# Mutating a minibinder against cytochrome c6

The target is bacterial cytochrome c6: ADLANGAKVFSGNCAACHMGGGNVVMANKTLKKEALEQFGMNSEDAIIYQVQHGKNAMPAFAGRLTDEQIQDVAAYVLDQAAKGWAG

The starting minibinder is: SESPEEFVERVRRHINEFLKEHGVDFTITEDDIPVDDGDVVRSFERMRREIRRFAEKNGIAESVVSQLETLIEIAMRAL

The two are predicted to dock like this:
Amino acid sequence: ADLANGAKVFSGNCAACHMGGGNVVMANKTLKKEALEQFGMNSEDAIIYQVQHGKNAMPAFAGRLTDEQIQDVAAYVLDQAAKGWAG
Amino acid sequence: SESPEEFVERVRRHINEFLKEHGVDFTITEDDIPVDDGDVVRSFERMRREIRRFAEKNGIAESVVSQLETLIEIAMRAL
Repeated sequence: ADLANGAKVFSGNCAACHMGGGNVVMANKTLKKEALEQFGMNSEDAIIYQVQHGKNAMPAFAGRLTDEQIQDVAAYVLDQAAKGWAG
Repeated sequence: SESPEEFVERVRRHINEFLKEHGVDFTITEDDIPVDDGDVVRSFERMRREIRRFAEKNGIAESVVSQLETLIEIAMRAL
């Protein structure tokens, strides 16, 4: 996966709600490692599925982002979660 | 627990941080978005209006504006 492309996809599509690994609307459902583990989202496949289909308030991105973009952003999220969203 | 007014303020600060991170020289201040009248839906509507007004004057990327308008709509529904 291309983490630089994942960062670009995140900035252009996700950061309004998820900047810094947070979730401004649902404050407890963050993208931080602990929350990903708690909600069963600490895998690339789980994140890809949720980005494709959306969940609750989160919009679906299938058809708006390519499969490659979705794979790259999912990898970026896991990489950042492992680093504590430190860069 | 967070009051509706505190939620509006948290979203306002978050939007300002997002704009700063995306190089947009625009800040929504408390004076632009008063929350003292108890109508927090109106506060969110003012945020949307101010963002769109600024974007029309300054040619801001649609991805930035679209993300923020979506965030505001989602935030209003979360009330």

All structures and binding outcomes here are computed predictions, and none has been measured.

## Design 1: S63D

Is the S63D variant predicted to bind more strongly than the starting binder, our first working design? No, the two are about equivalent. In the binder's helix 3, S63 grazes target G12. Aspartate sits more snugly there, but glycine offers no side chain to pair with its charge. The mutation is dropped.

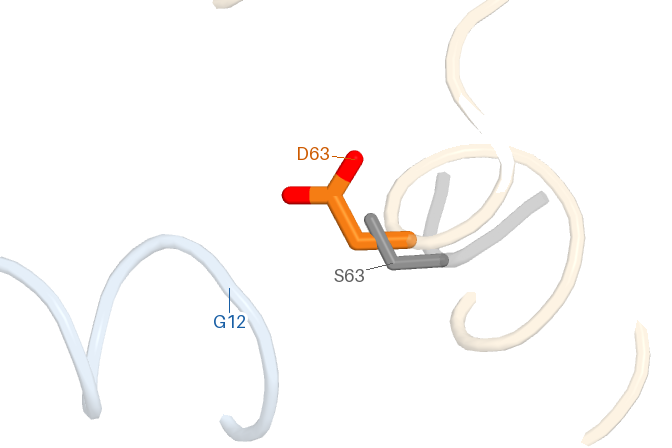
S63D beside target G12, with the old side chain gray, the new one orange and the target blue. Here and below, any dashes link polar atoms that lie close in one sampled model; the text goes by what most predictions agree on, which may be fewer bonds.

## Design 2: E5Q+I74A

Does E5Q+I74A weaken or strengthen the modelled grip on the target? It strengthens it greatly. In helix 3, I74 lies against target V25 and A57, while alanine touches only A57. Binder H14 also loses contact with target M19. Position 5, in helix 1, makes no lasting contact either way. Isoleucine may crowd the interface, though this pair alone cannot assign credit. Both mutations enter the working design.

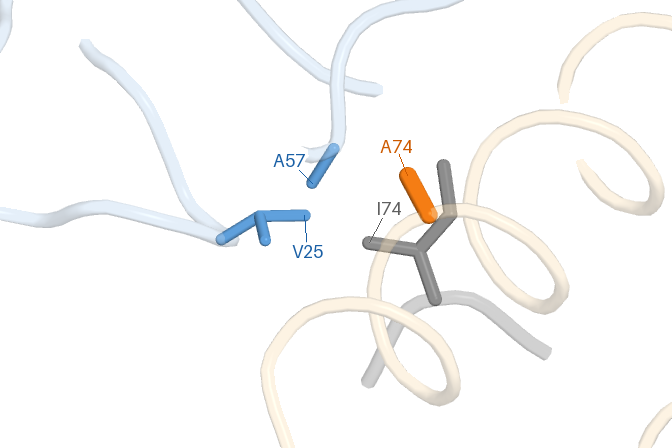
I74A with target V25 and A57.

## Design 3: H14A

Can the H14A variant out-bind the working design? Yes, it is predicted to. In helix 1, alanine gives up histidine's hydrogen bond to the backbone of target A16 but still meets target V24, and binder F18 gains contact with target M19. The smaller residue may let these nonpolar surfaces settle together. H14A is carried forward.

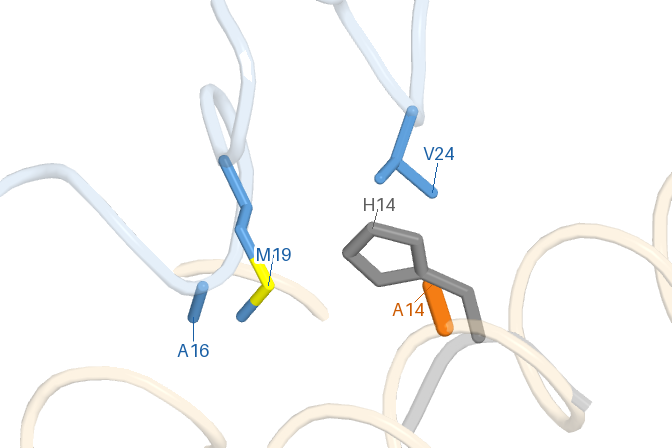
H14A with target A16, M19 and V24.

## Design 4: A74I

Should we expect A74I to boost binding? No, expect a steep decline. Restoring isoleucine in helix 3 recovers contact with target V25, but binder T70 parts from target P59, and binder R77 from target A57. This reversal isolates position 74 and suggests that bulk here props the helix away from the target. A74 stays.

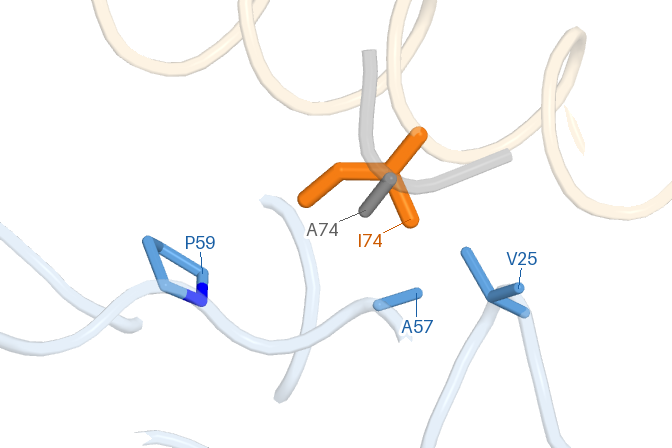
A74I with target V25, A57 and P59.

## Design 5: L71W

Is the L71W variant a stronger binder than the working design? No, it is predicted to be far weaker. L71, in helix 3, nestles against target A16, C17 and V24. With tryptophan, no reliable bound arrangement emerges, so its contacts are unknown, but the ring is plausibly too large. L71 stays.

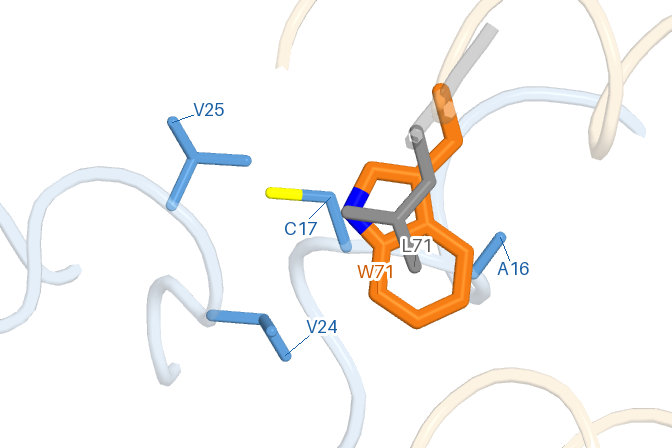
L71W with target A16, C17, V24 and V25.

## Design 6: R10M

Does R10M loosen or tighten the predicted grip? It loosens it greatly. From helix 1, R10 hydrogen-bonds to the backbone of target loop residues V24 and V25. Methionine's side chain cannot donate such bonds and only brushes V24, which probably explains the loss. R10 is retained.

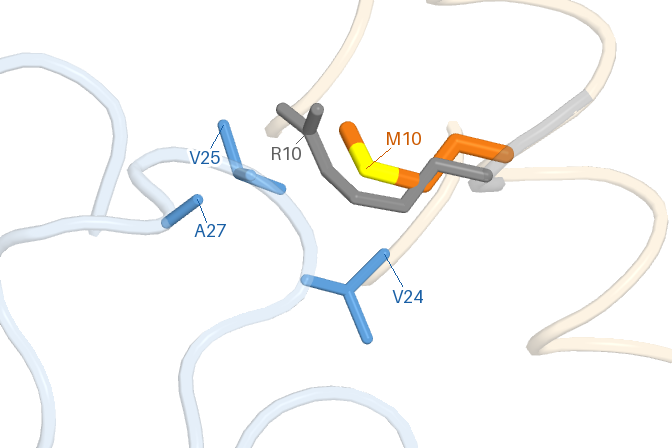
R10M with target V24, V25 and A27.

## Design 7: E17L

Can the E17L variant out-bind the working design? Yes, by prediction it can. Neither residue at this helix 1 position holds a steady target contact, so contacts do not explain the gain. Leucine favors helices and removes a negative charge, and either effect might help. E17L joins the working design.

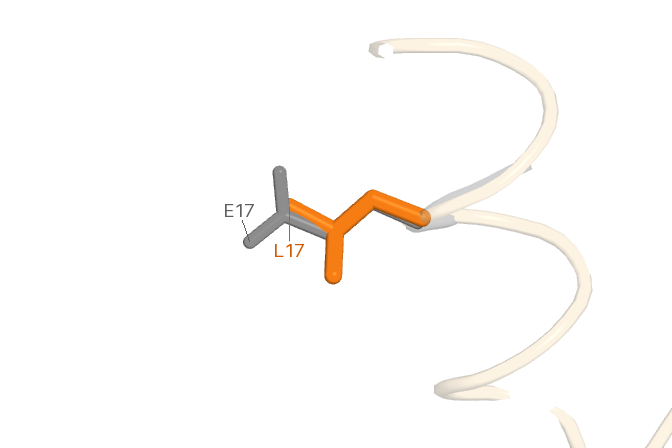
E17L, with no target residue close enough to draw.

## Design 8: V35A

Should we expect V35A to improve binding? No, expect a decline. This binder loop position engages the target with neither side chain. Yet binder R10 loses its hydrogen bond to the backbone of target V25, and binder T70 its bond to target R64. Valine may support the fold that positions them, and it stays.

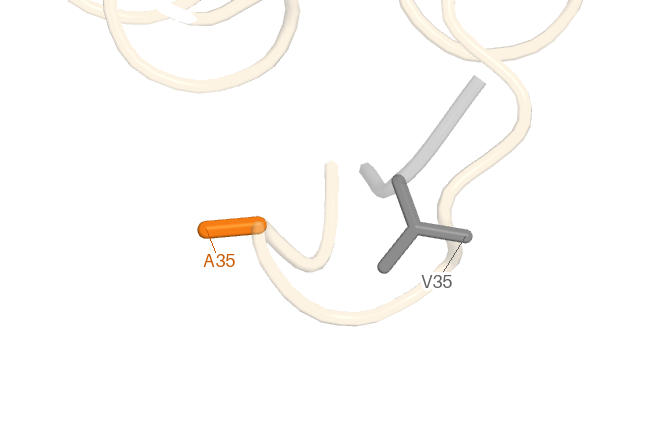
V35A, with the old binder laid onto the new pose and no target residue close enough to draw.

## Design 9: S63D

Is the S63D variant stronger than the current working design? No, predicted binding is about the same. Serine and aspartate both merely skim target G12 from helix 3, apparently too lightly to matter. S63 remains.

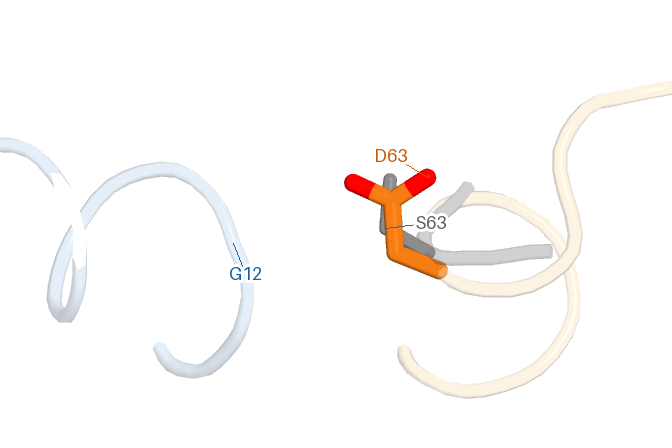
S63D with target G12.

## Design 10: S63D+T70I

Does S63D+T70I weaken or strengthen the computed grip? It weakens it. Both sites are in helix 3, where position 63 still grazes target G12. Isoleucine preserves T70's contact with target P59 but lacks the hydroxyl to hydrogen-bond with target R64. Binder R10 also loses its bond to target V25. Since S63D alone is neutral, T70I is the likely cause. Neither is kept.

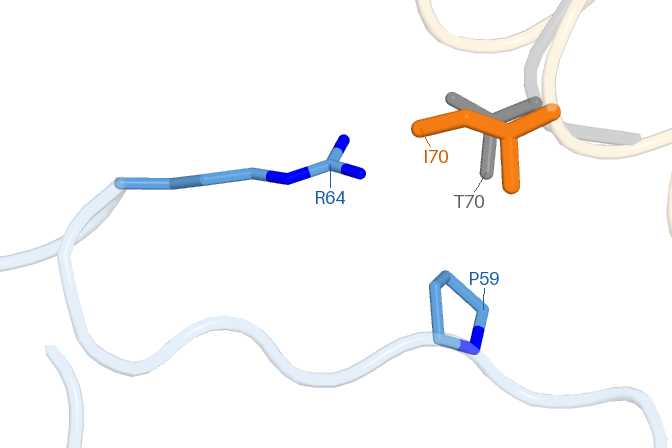
T70I with target P59 and R64.

## Design 11: S63D+E73D

Can the S63D+E73D variant out-bind the working design? No, the prediction is roughly a tie. In helix 3, position 63 keeps its glancing contact with target G12, while position 73 has no lasting partner before or after. Shortening that side chain preserves its charge and seems harmless. Neither mutation is adopted.

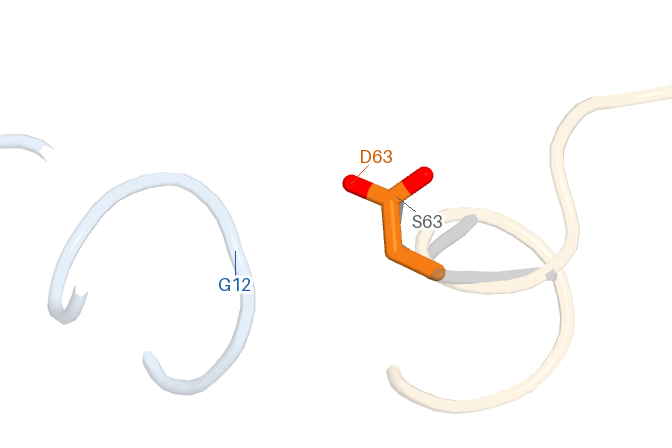
S63D beside target G12.

## Design 12: R42L+T70I

Should we expect R42L+T70I to boost binding? No, expect a drop. Position 42, in helix 2, makes no steady target contact in either form. I70 again rests on target P59 without threonine's hydrogen bond to target R64. The repeated decline suggests that this bond matters, although R42L is not tested alone. Both are dropped.

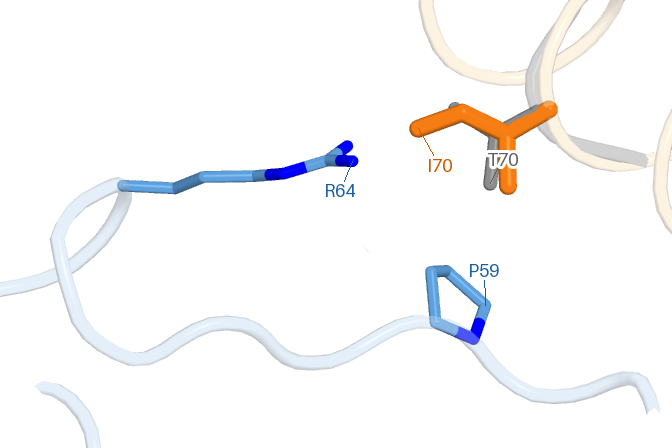
T70I beside target P59 and R64.

## Design 13: L71E

Is the L71E variant a stronger binder than the working design? No, its predicted binding is far weaker. Leucine in helix 3 covers target A16, C17 and V24, whereas the glutamate variant cannot be placed with confidence. Burying a charge against this nonpolar patch would probably be costly. L71 stays.

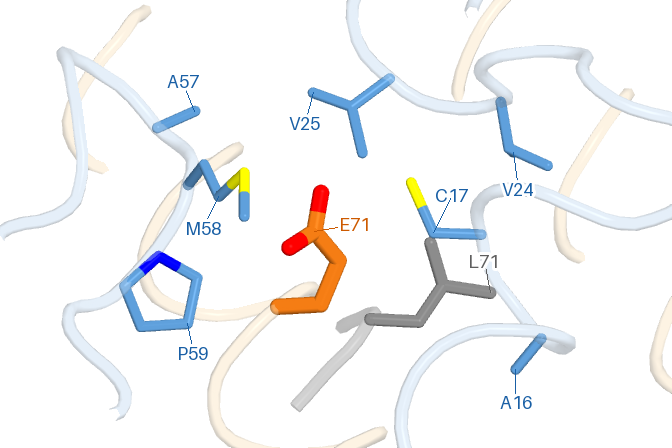
L71E laid onto the earlier design's pose, with target residues including A16, C17 and V24.

## Design 14: K20R+V41T

Does K20R+V41T loosen or tighten the modelled grip? It loosens it. Neither position 20 in helix 1 nor position 41 in helix 2 steadily touches the target, before or after, but binder R10 loses its bond to the backbone of target V25. The effect looks indirect and cannot be pinned on either mutation. Neither is kept.

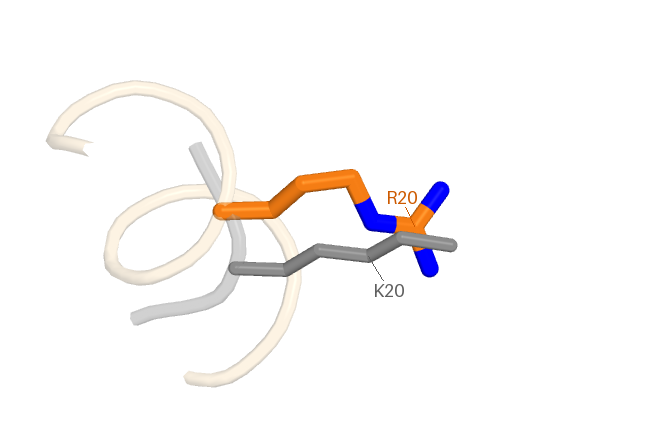
K20R, with no target residue near enough to show.

## Design 15: R10M+L68V

Can the R10M+L68V variant out-bind the working design? No, it is predicted to fall far short. R10's bonds to the backbone of target V24 and V25, and its contact with target A27, give way to a faint touch on V24. In helix 3, valine loses L68's marginal contact with target A16. Judging from design 6, R10M could account for the decline. Both are discarded.

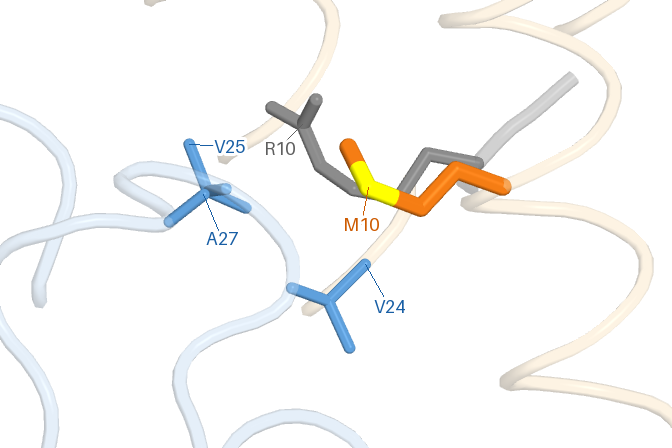
R10M beside target V24, V25 and A27.

## Design 16: V11I+A78P

Should we expect V11I+A78P to improve binding? No, expect a large decline. In helix 1, V11 only skims target V24, while isoleucine presses against V24 and V25, and neighboring binder R10 loses its bond to V25. In helix 3, proline loses A78's light contacts with target V25, M26 and A57. Crowding by isoleucine or helix distortion by proline could be responsible. Neither is kept.

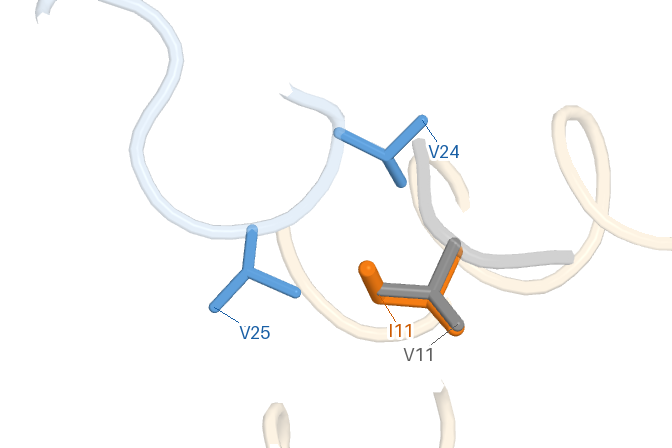
V11I with target V24 and V25.

## Design 17: F18R

Is the F18R variant a stronger binder than the working design? No, it is computed to be weaker. In helix 1, F18 lies across target A15, A16 and M19. Arginine keeps the alanine contacts and hydrogen-bonds to the backbone of target S11, but loses M19. Binder Q67 also loses its bond to the backbone of target C14. The aromatic ring seems better suited to this nonpolar surface, and it stays.

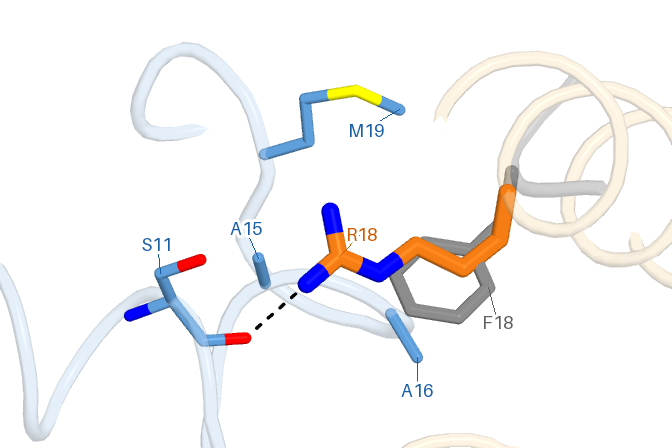
F18R with target S11, A15, A16 and M19.

## What this target wants from a binder

The best design overall is design 7, which carries E5Q+H14A+E17L+I74A and is predicted to bind far better than the start, with a confidently modelled interface.

Its sequence is: SESPQEFVERVRRAINLFLKEHGVDFTITEDDIPVDDGDVVRSFERMRREIRRFAEKNGIAESVVSQLETLIEAAMRAL

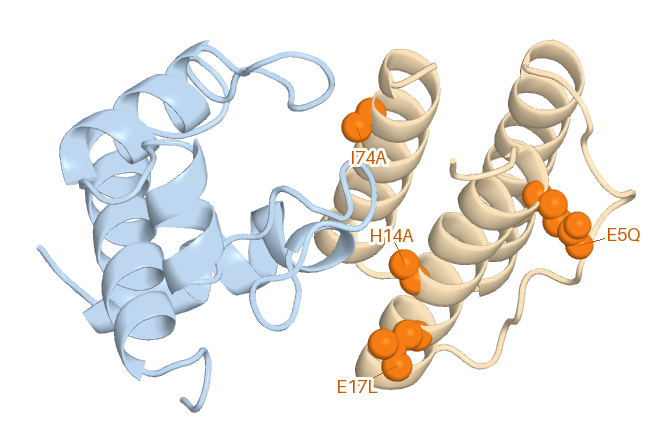
The final complex, with the target pale blue, the binder pale orange and side chains that differ from the start as orange spheres.

The predictions favor a nonpolar center built from binder helices 1 and 3, with aromatic F18 on target A15, A16 and M19, and medium-sized L71 on target A16, C17 and V24. Small side chains suit binder positions 14 and 74, where alanine outperforms the larger originals despite touching less of the target.

They also favor hydrogen-bonding side chains around that center: binder R10 for the backbone of target V24 and V25, and binder T70 for target R64. Binder Q67 bonds to the target backbone at S11, G12 and C14 through A16, although no mutation tests it. Away from the contacts, leucine is preferred over glutamate at binder position 17, while S63D and E73D make little difference.

The predictions argue against tryptophan or glutamate at binder position 71, bulk at 74, arginine at 18, and nonpolar replacements at 10 or 70. They also advise caution with V11I+A78P, V35A and K20R+V41T, each of which costs R10 its bond to target V25 without mutating R10 itself.